# Side-chain swaps in an antibody Fv against a bacterial lipoyl-binding domain-containing protein

The target was a bacterial lipoyl-binding domain-containing protein.

Target sequence: MAVELVMPKLGLTMEEGSVVRWLKNEGDRIEKGEPILVVETEKVEYEVESPATGVVKQVIGQVEQVFPVGGVLAIIEEG

Starting Fv, with VH and VL each numbered sequentially: VH: QVQLQQSGPELVKPGASVKISCKASGYTVTKYLLSWVKQRPGEGPEWIGRIDPYNGDTSSTGKFKDKATLTADKSSNTAYIHLSSLTSEDSAVYFCARLRLSTGNDYWGQGTTLTVSS VL: DIQMTQSPASLSASVGEAVTITCRLSENINTYLAWYQQKQGKSPQLLVYRASRLKEGVPSRFSGSGSGTQFSLKINSLQPEDFGTYYCQHLYNSPYTFGGGTKLEIK

The predicted pose of the binder on its target:
């Protein structure tokens, strides 16, 4: 089952954030709650956690790209 | 207090190479990106590129890709720029600056003057 | 690369006056624009980020505005320490280029 990792809302006024670095690559296994990437907002640098346990099927968010809240950053194949 | 302390001025001949250091204090260098900026006398700043000291990843303005190599040493909390094949066009003040993608360059080093002279 | 046009290139004003400096971009950069002040012989210092947010410690007489392709920095009631050169920089995508600058001189 494919699970979308999206840009989280990290503050009341946040509408987008930037991808700083990935902590996992395509093909890597990841556990729910494990940090998968770092994003940066106006106020903080934040380690985004995986929403699911599985394999990172696709990395969509490019380093230094800006994504809106809810924008898809990665696809995780649950299992 | 966040501070970026750069190495001292350099006077070099054309064709040589130079390495400029930027030592961070008051924060851990791997927690932030770090930019390098060139500024010739009477001109505005020119962004060279940035390094992510956490993993060594770099991104640079195209004209600097063969001129400048950015590195960082986590153990000494120091970032470096290596400039090669120097010409008079490389004479400038070089700044390091802490970079946040959403904010910009919030703390700057004092600058390092490079003079390339025959 | 995103092209940036900063205007005016130079400006003379008296202490107590208000001035406005503009920065125009070739592409929509949302609010990913920073303003810097540089005194002669010194490094640039961040004043405004995300178009309108003041860095901690920056006097409230500075204000930034704009989004998309056009941005302004306003300085109300100029003080002697405000004279110098001002630069905009976009942070939307690499490379993070600077504007050409506005030199603010005392009249």
């Amino acid at each position: 089952m494919a699970v979308e990792l999206v840009m989280p809302k990290l503050g009341l006024t946040m509408e987008e954030g930037s991808v700083v670095r990935w902590l996992k690559n395509e093909g890597d296994r990841i556990e729910k709650g494990e940090p998968i990437l770092v994003v940066e907002t106006e106020k903080v640098e934040y380690e985004v956690e995986s929403p699911a346990t599985g394999v990172v099927k696709q990395v969509i968010g490019q380093v230094e790209q800006v994504f809106p809240v809810g924008g898809v950053l990665a696809i995780i194949e649950e299992g | 207090q966040v501070q970026l302390q750069q190495s001292g001025p350099e006077l070099v001949k054309p064709g040589a190479s130079v390495k400029i250091s930027c030592k961070a204090s008051g924060y851990t260098v791997t927690k932030y990106l770090l930019s390098w900026v060139k500024q010739r006398p009477g001109e505005g700043p020119e962004w060279i590129g940035r390094i992510d000291p956490y993993n060594g990843d770099t991104s640079s303005t195209g004209k600097f890709k063969d001129k400048a190599t950015l590195t960082a040493d986590k153990s000494s909390n120091t970032a470096y720029i290596h400039l090669s094949s120097l010409t008079s066009e490389d004479s400038a003040v070089y700044f390091c600056a802490r970079l946040r993608l959403s904010t910009g360059n919030d703390y700057w080093g004092q600058g390092t003057t490079l003079t390339v002279s025959s | 690369d995103i092209q940036m046009t900063q205007s005016p290139a130079s400006l003379s004003a008296s202490v107590g006056e208000a001035v406005t400096i503009t920065c125009r971009l070739s592409e929509n950069i949302n609010t990913y624009l920073a303003w810097y002040q540089q005194k002669q012989g010194k490094s640039p210092q961040l004043l405004v980020y995300r178009a309108s947010r003041l860095k901690e410690g920056v006097p409230s007489r500075f204000s930034g505005s704009g989004s998309g392709t056009q941005f302004s920095l306003k300085i109300n009631s100029l003080q002697p320490e405000d004279f110098g050169t001002y630069y905009c920089q976009h942070l939307y995508n690499s490379p993070y280029t600077f504007g050409g600058g506005t030199k603010l001189e005392i009249k």

All structures and effects on binding were computed rather than measured, and may be mistaken.

## VH L101W

With VH L101W in place, the target was predicted to be engaged far less well than by the starting design. In CDR-H3, VH Leu101 had rested against target Ser18, Val20 and Glu64, while its backbone hydrogen-bonded to target Glu40. The mutant could not be placed reliably on the target, which suggested that a rigid indole was too bulky for this site.

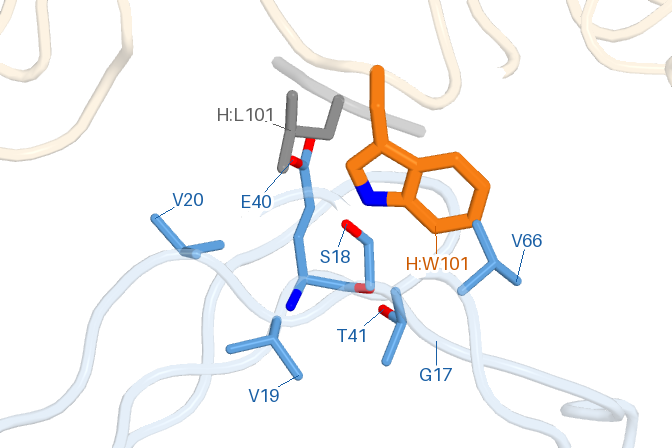
VH L101W is shown near target Ser18, Val20 and Glu40, with the old side chain gray, the new one orange and target residues blue. Here and below, any dashes link polar atoms that lie close in one sampled model; the discussion ignores those that don't recur across predictions.

## VH D57S and VH L101W

Here VH D57S and VH L101W were examined together, and predicted binding was greatly diminished. VH Asp57, in CDR-H2, had only grazed target Val63, whereas VH Leu101 had been well embedded in the interface. No dependable complex emerged. The tryptophan alone had already caused a large loss, so the effect of the serine could not be judged.

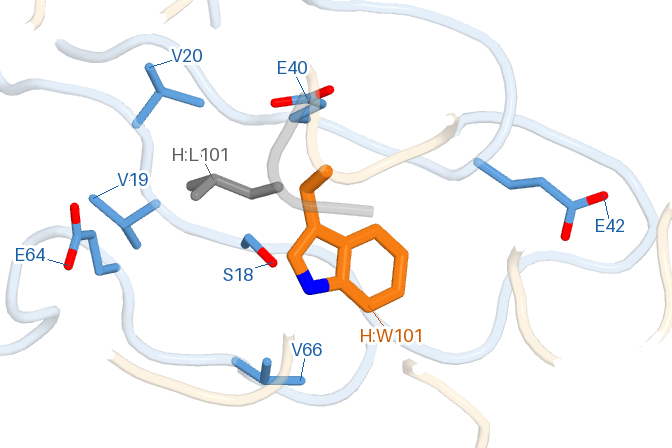
VH L101W is shown near target Ser18, Val20, Glu40 and Glu64, with the mutant overlaid on the earlier design's pose.

## VL R50L

For modelled binding, VL R50L was highly detrimental. VL Arg50, in CDR-L2, had formed a salt bridge with target Glu16 and lain against target Glu42. With leucine there, the binding mode became uncertain, probably because a hydrophobic side chain offered neither charge nor hydrogen bonds to this acidic patch.

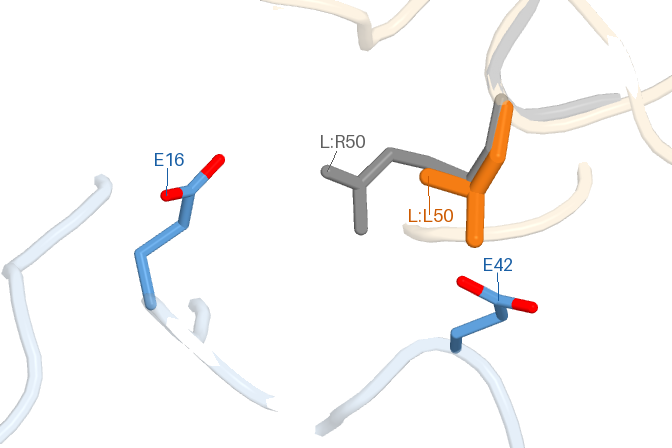
VL R50L is superimposed on the earlier pose, beside target Glu16 and Glu42.

## VL R53S

The prediction for VL R53S was essentially no change in binding. The salt bridge from VL Arg53, in CDR-L2, to target Glu42 gave way to a hydrogen bond from serine to the same residue. Positive charge therefore seemed more dispensable here than at VL position 50. The swap was not kept.

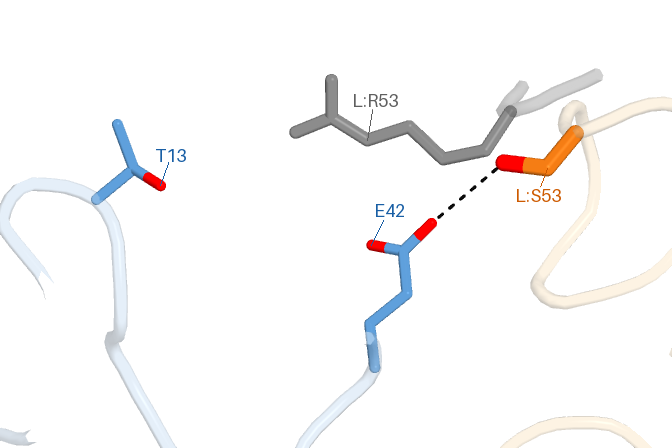
VL R53S is shown with target Thr13 and Glu42.

## VH Y54S

Modelling VH Y54S suggested much poorer binding. The ring of VH Tyr54, in CDR-H2, had lain against target Arg21 and Leu23, and the serine mutant had no well-defined position on the target. An aromatic ring offers a broad face to arginine and leucine side chains, and serine was presumably too small to replace it.

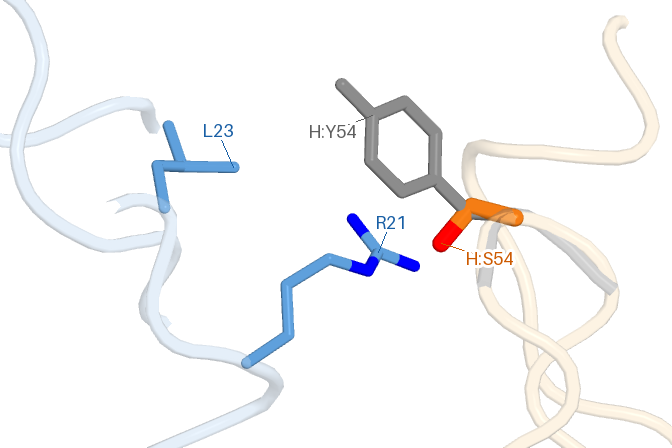
VH Y54S is overlaid on the earlier pose, next to target Arg21 and Leu23.

## VH Y54D

The VH Y54D mutant was expected to bind far more weakly than the current lead, still the starting design. Aspartate might in principle have paired with target Arg21, but no credible complex was obtained. A complementary charge apparently could not make up for the ring's contact with target Arg21 and Leu23.

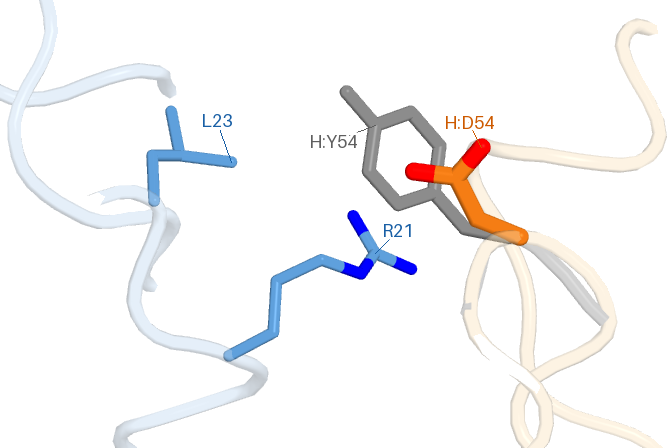
VH Y54D is placed in the earlier pose, with target Arg21 and Leu23.

## VH R50P

With VH R50P in place, the modelled Fv engaged the target far less well than the current lead did. VH Arg50, in CDR-H2, had made a salt bridge with target Glu64, and the mutant lacked a reliable binding mode. Proline removed the charge and may also have distorted the backbone, and these effects could not be separated.

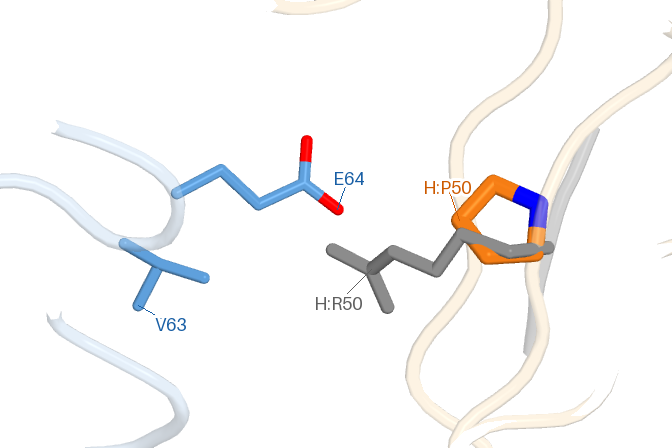
VH R50P is superimposed on the earlier pose, near target Val63 and Glu64.

## VL Y49G

When VL Y49G was examined, computed binding was diminished. The framework residue VL Tyr49 had made no persistent contact with the target, yet the glycine mutant could not be positioned with confidence. Direct contacts did not explain the loss, although the ring may have supported the neighbouring loops.

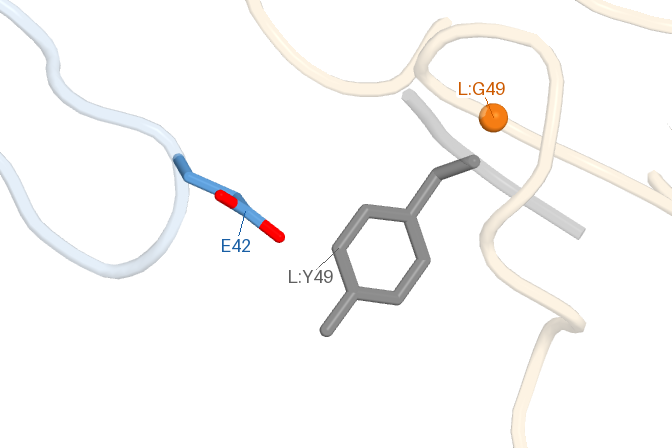
VL Y49G is shown with target Glu42.

## VH Y54F

For predicted binding, VH Y54F was roughly neutral. Phenylalanine covered target Arg21 and Leu23 as tyrosine had, although elsewhere VL Arg50 no longer lay against target Glu42. Set beside the serine and aspartate mutants, this implied that the ring mattered and its hydroxyl added little. The current lead kept its tyrosine.

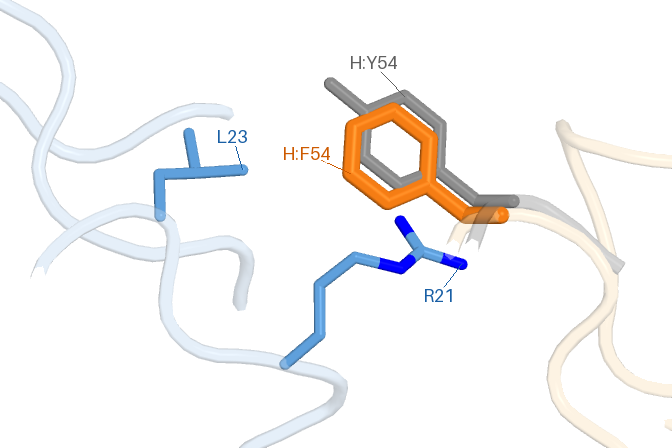
VH Y54F is shown beside target Arg21 and Leu23.

## VH L101K

The prediction for VH L101K was a gain in binding, and this mutant became the current lead. Lysine kept leucine's contacts with target Ser18 and Glu64, gave up those with target Val20 and Glu40, and added a hydrogen bond to the backbone of target Glu64. A slender, flexible chain with a positive tip plausibly suited these acidic surroundings better than leucine or tryptophan.

Elsewhere, the backbones of VH Thr30 and VH Ser102 gained hydrogen bonds to target Arg21 and Glu40, respectively. VH Arg100 lost its salt bridge to target Glu40, VH Ser102 its bond to the target Thr41 backbone, and VL Arg50 its contact with target Glu42.

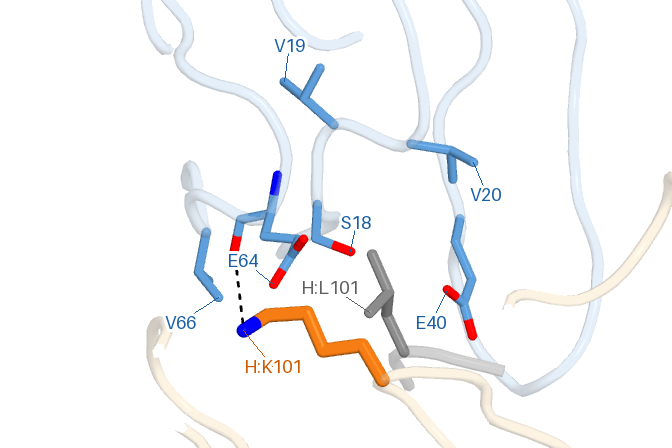
VH L101K is shown among target Ser18, Val20, Glu40 and Glu64.

## VH Y54S revisited

Modelling VH Y54S, now alongside VH Lys101, suggested poorer binding than that of the current lead. Serine hydrogen-bonded to target Arg21, against which the ring had rested. VH Arg100 gained contact with target Glu45 and VH Ser102 with target Glu42, while VL Tyr32 lost a hydrogen bond to target Glu16. The new contacts did not appear to compensate for the missing ring.

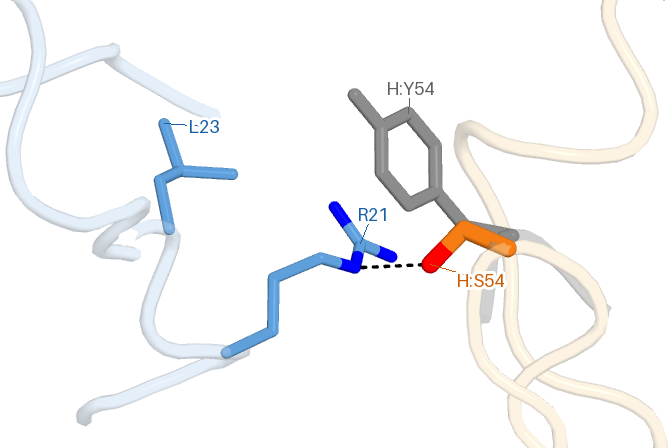
VH Y54S is shown with target Arg21 and Leu23.

## VH R50N

The VH R50N mutant was computed to bind far more weakly than the current lead. The swap removed the arginine that paired with target Glu64, and no trustworthy complex was found. Asparagine is much easier on a backbone than proline, so the result pointed to arginine's charge or length as the missing feature.

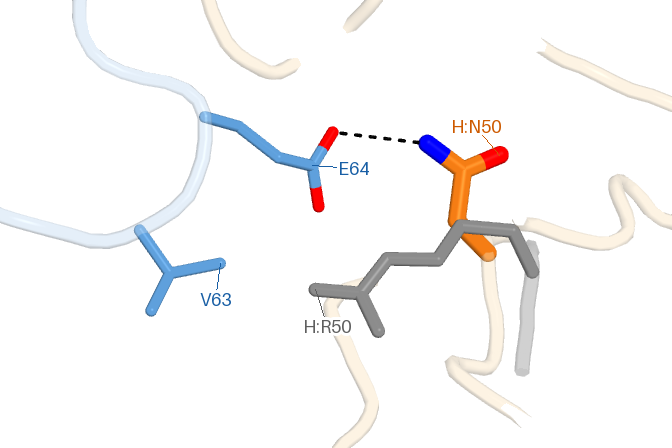
VH R50N is shown near target Val63 and Glu64.

## VH R50G

With VH R50G in place, predicted engagement of the target fell far below that of the current lead. Glycine left no side chain to reach target Glu64, and the placement of the Fv was again uncertain. Proline, asparagine and glycine had all fared badly, consistent with a need for a long, basic residue here.

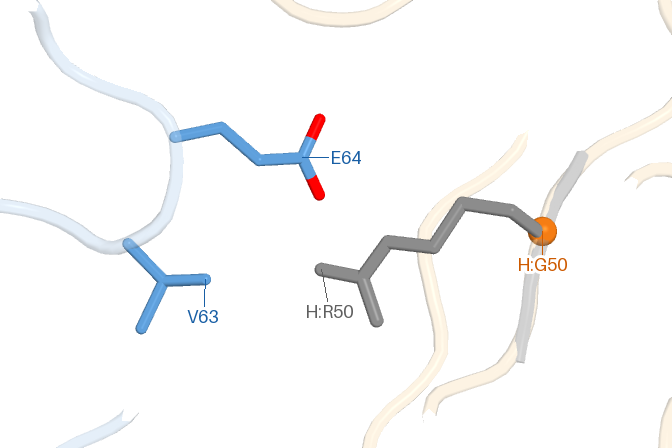
VH R50G is overlaid on the earlier pose, beside target Val63 and Glu64.

## VH R100F and VL Y49N

Here VH R100F and VL Y49N were examined together, and modelled binding was diminished. In the current lead, VH Arg100 of CDR-H3 lay against target Glu40 and hydrogen-bonded to the backbone of target Lys43. Phenylalanine instead spread across target Glu40, Lys43, Val44 and Glu45 without that bond. VL Tyr49 had by now acquired packing and a hydrogen bond with target Lys43, which asparagine did not sustain.

VH Lys101 and VH Ser102 gained contacts along target Glu40 to Glu42, but the lysine stopped packing against target Glu64. Either the lost charge or the lost tyrosine could have been responsible.

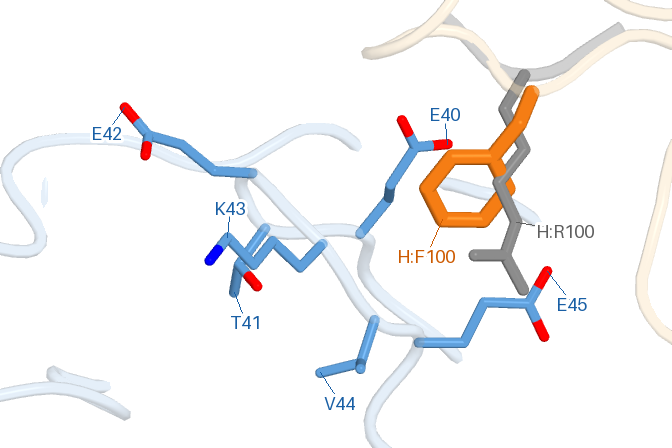
VH R100F is shown along target residues Glu40 to Glu45.

## VL R53F and VL Y92M

For computed binding, the combination of VL R53F and VL Y92M was about neutral. Phenylalanine gave up the salt bridge to target Glu42 and found no lasting partner. In CDR-L3, VL Tyr92 had rested on target Val66, whereas methionine only brushed target Glu64 and Val66. The backbone of VL Ser94 gained a hydrogen bond to target Glu64, perhaps offsetting these losses, while VH Lys101 ceased to pack against that glutamate. The pair was not adopted.

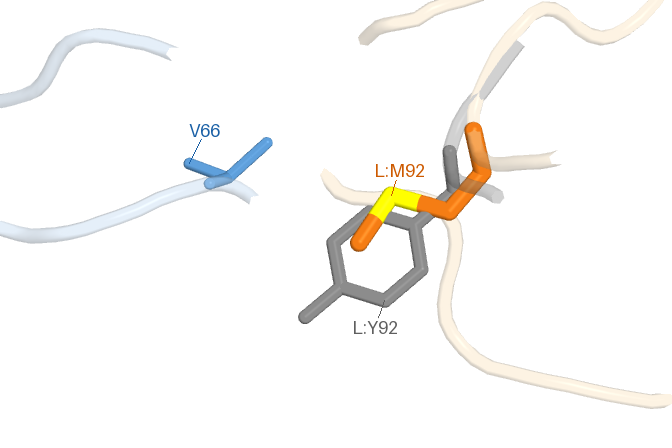
VL Y92M is shown with target Val66.

## VH Y54R

The prediction for VH Y54R was a large loss of binding. Tyrosine had lain against target Arg21, and the arginine mutant yielded no convincing complex. Besides removing the ring, the swap would have brought like charges together, which may have added repulsion to the loss of packing.

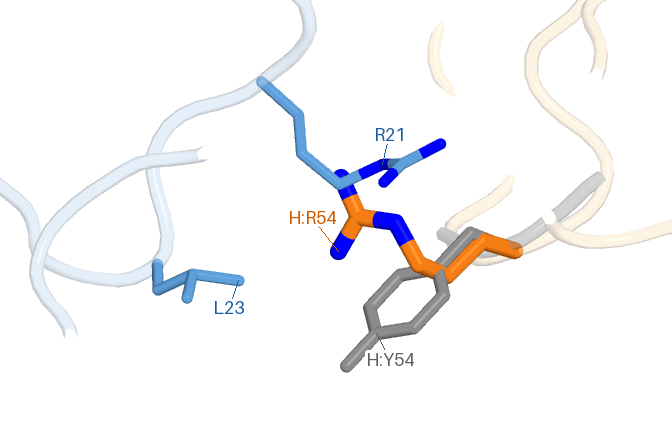
VH Y54R is superimposed on the earlier pose, near target Arg21 and Leu23.

## VH K31N and VH K101W

Modelling VH K31N with VH K101W suggested much poorer binding. VH Lys31, in CDR-H1, had made only glancing contact with target Glu45, whereas VH Lys101 had engaged target Ser18 and Glu64. The mutant could not be placed reliably. Earlier results made the bulk of tryptophan the likelier cause, although a contribution from the asparagine was not excluded.

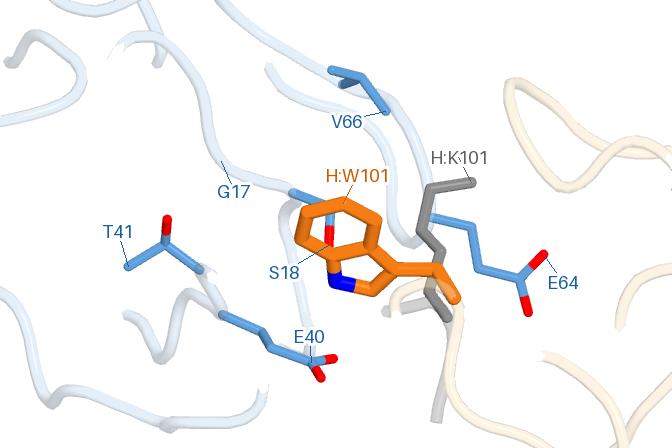
VH K101W is shown among target Ser18, Glu40, Glu64 and Val66.

## VL Y92M and VL Y96H

The mutant carrying VL Y92M and VL Y96H was predicted to bind far more strongly than the current lead, and replaced it. Within CDR-L3, VL Met92 gave up tyrosine's contact with target Val66 and only skimmed target Glu64. VL His96 kept a hydrogen bond to target Glu64 without the packing that tyrosine had made there. VL Ser94 now bonded to that glutamate through both backbone and side chain, and VH Arg100 gained contact with target Glu45.

In exchange, target Glu64 lost its salt bridge with VH Arg50 and its packing with VH Lys101, and VH Thr30 lost its bond to target Arg21. The smaller side chains may have let CDR-L3 settle around the glutamate. Neither swap was tried alone, so the gain belonged to the pair.

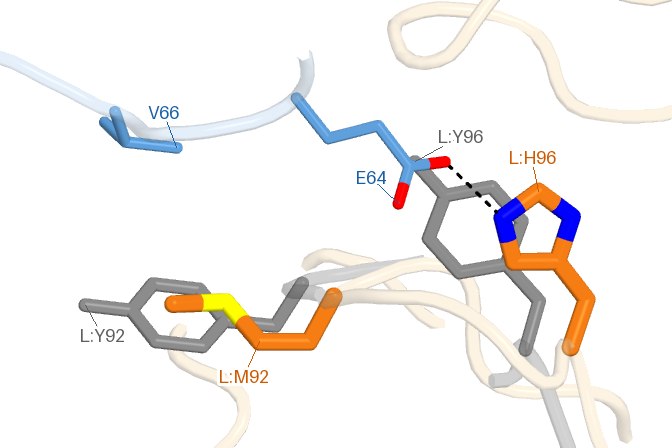
VL Y92M and VL Y96H are shown with target Glu64 and Val66.

## The resulting design and the target's preferences

The best design overall carried VH L101K, VL Y92M and VL Y96H. Its interface was modelled with confidence, and it was predicted to bind far better than the starting Fv.

Final sequence: VH: QVQLQQSGPELVKPGASVKISCKASGYTVTKYLLSWVKQRPGEGPEWIGRIDPYNGDTSSTGKFKDKATLTADKSSNTAYIHLSSLTSEDSAVYFCARLRKSTGNDYWGQGTTLTVSS VL: DIQMTQSPASLSASVGEAVTITCRLSENINTYLAWYQQKQGKSPQLLVYRASRLKEGVPSRFSGSGSGTQFSLKINSLQPEDFGTYYCQHLMNSPHTFGGGTKLEIK

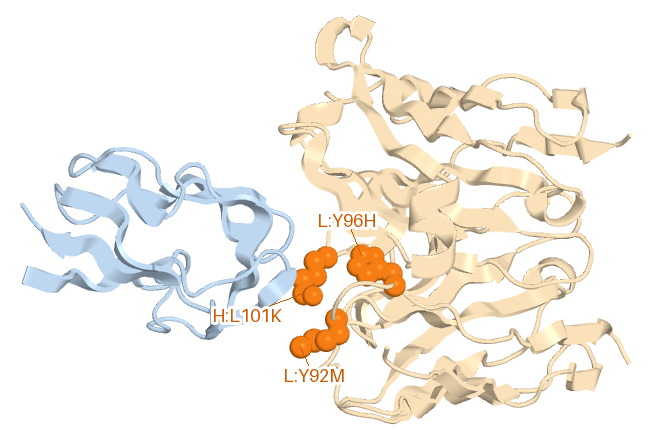
The whole final complex is shown with the target pale blue, the binder pale orange and the side chains that differ from the start as orange spheres.

The predictions favored basic side chains and hydrogen-bond donors opposite the target's glutamates. Target Glu64 was held by VL Ser94 and VL His96, with VH Lys101 bonding to its backbone and resting on target Ser18. VH Arg100 and VH Ser102 met target Glu40, and the arginine also formed a salt bridge with target Glu45. Target Glu16 paired with VL Arg50 and hydrogen-bonded to VL Tyr32, which also covered target Val66. Target Arg21 was met by different chemistry: the acidic VH Asp52 and an aromatic ring, either tyrosine or phenylalanine, at VH position 54. Of these residues, VH Asp52, VH Ser102, VL Tyr32 and VL Ser94 were never varied, so their roles rested on modelled contacts alone.

VL position 53 tolerated the loss of its charge, and methionine at VL position 92 was favored together with histidine at VL position 96. The predictions disfavored tryptophan at VH position 101, small or charged residues at VH position 54, leucine in place of VL Arg50, and removal of the VL Tyr49 ring. They also favored keeping VH Arg50, since every replacement tried was costly, even though its salt bridge was absent from the final model.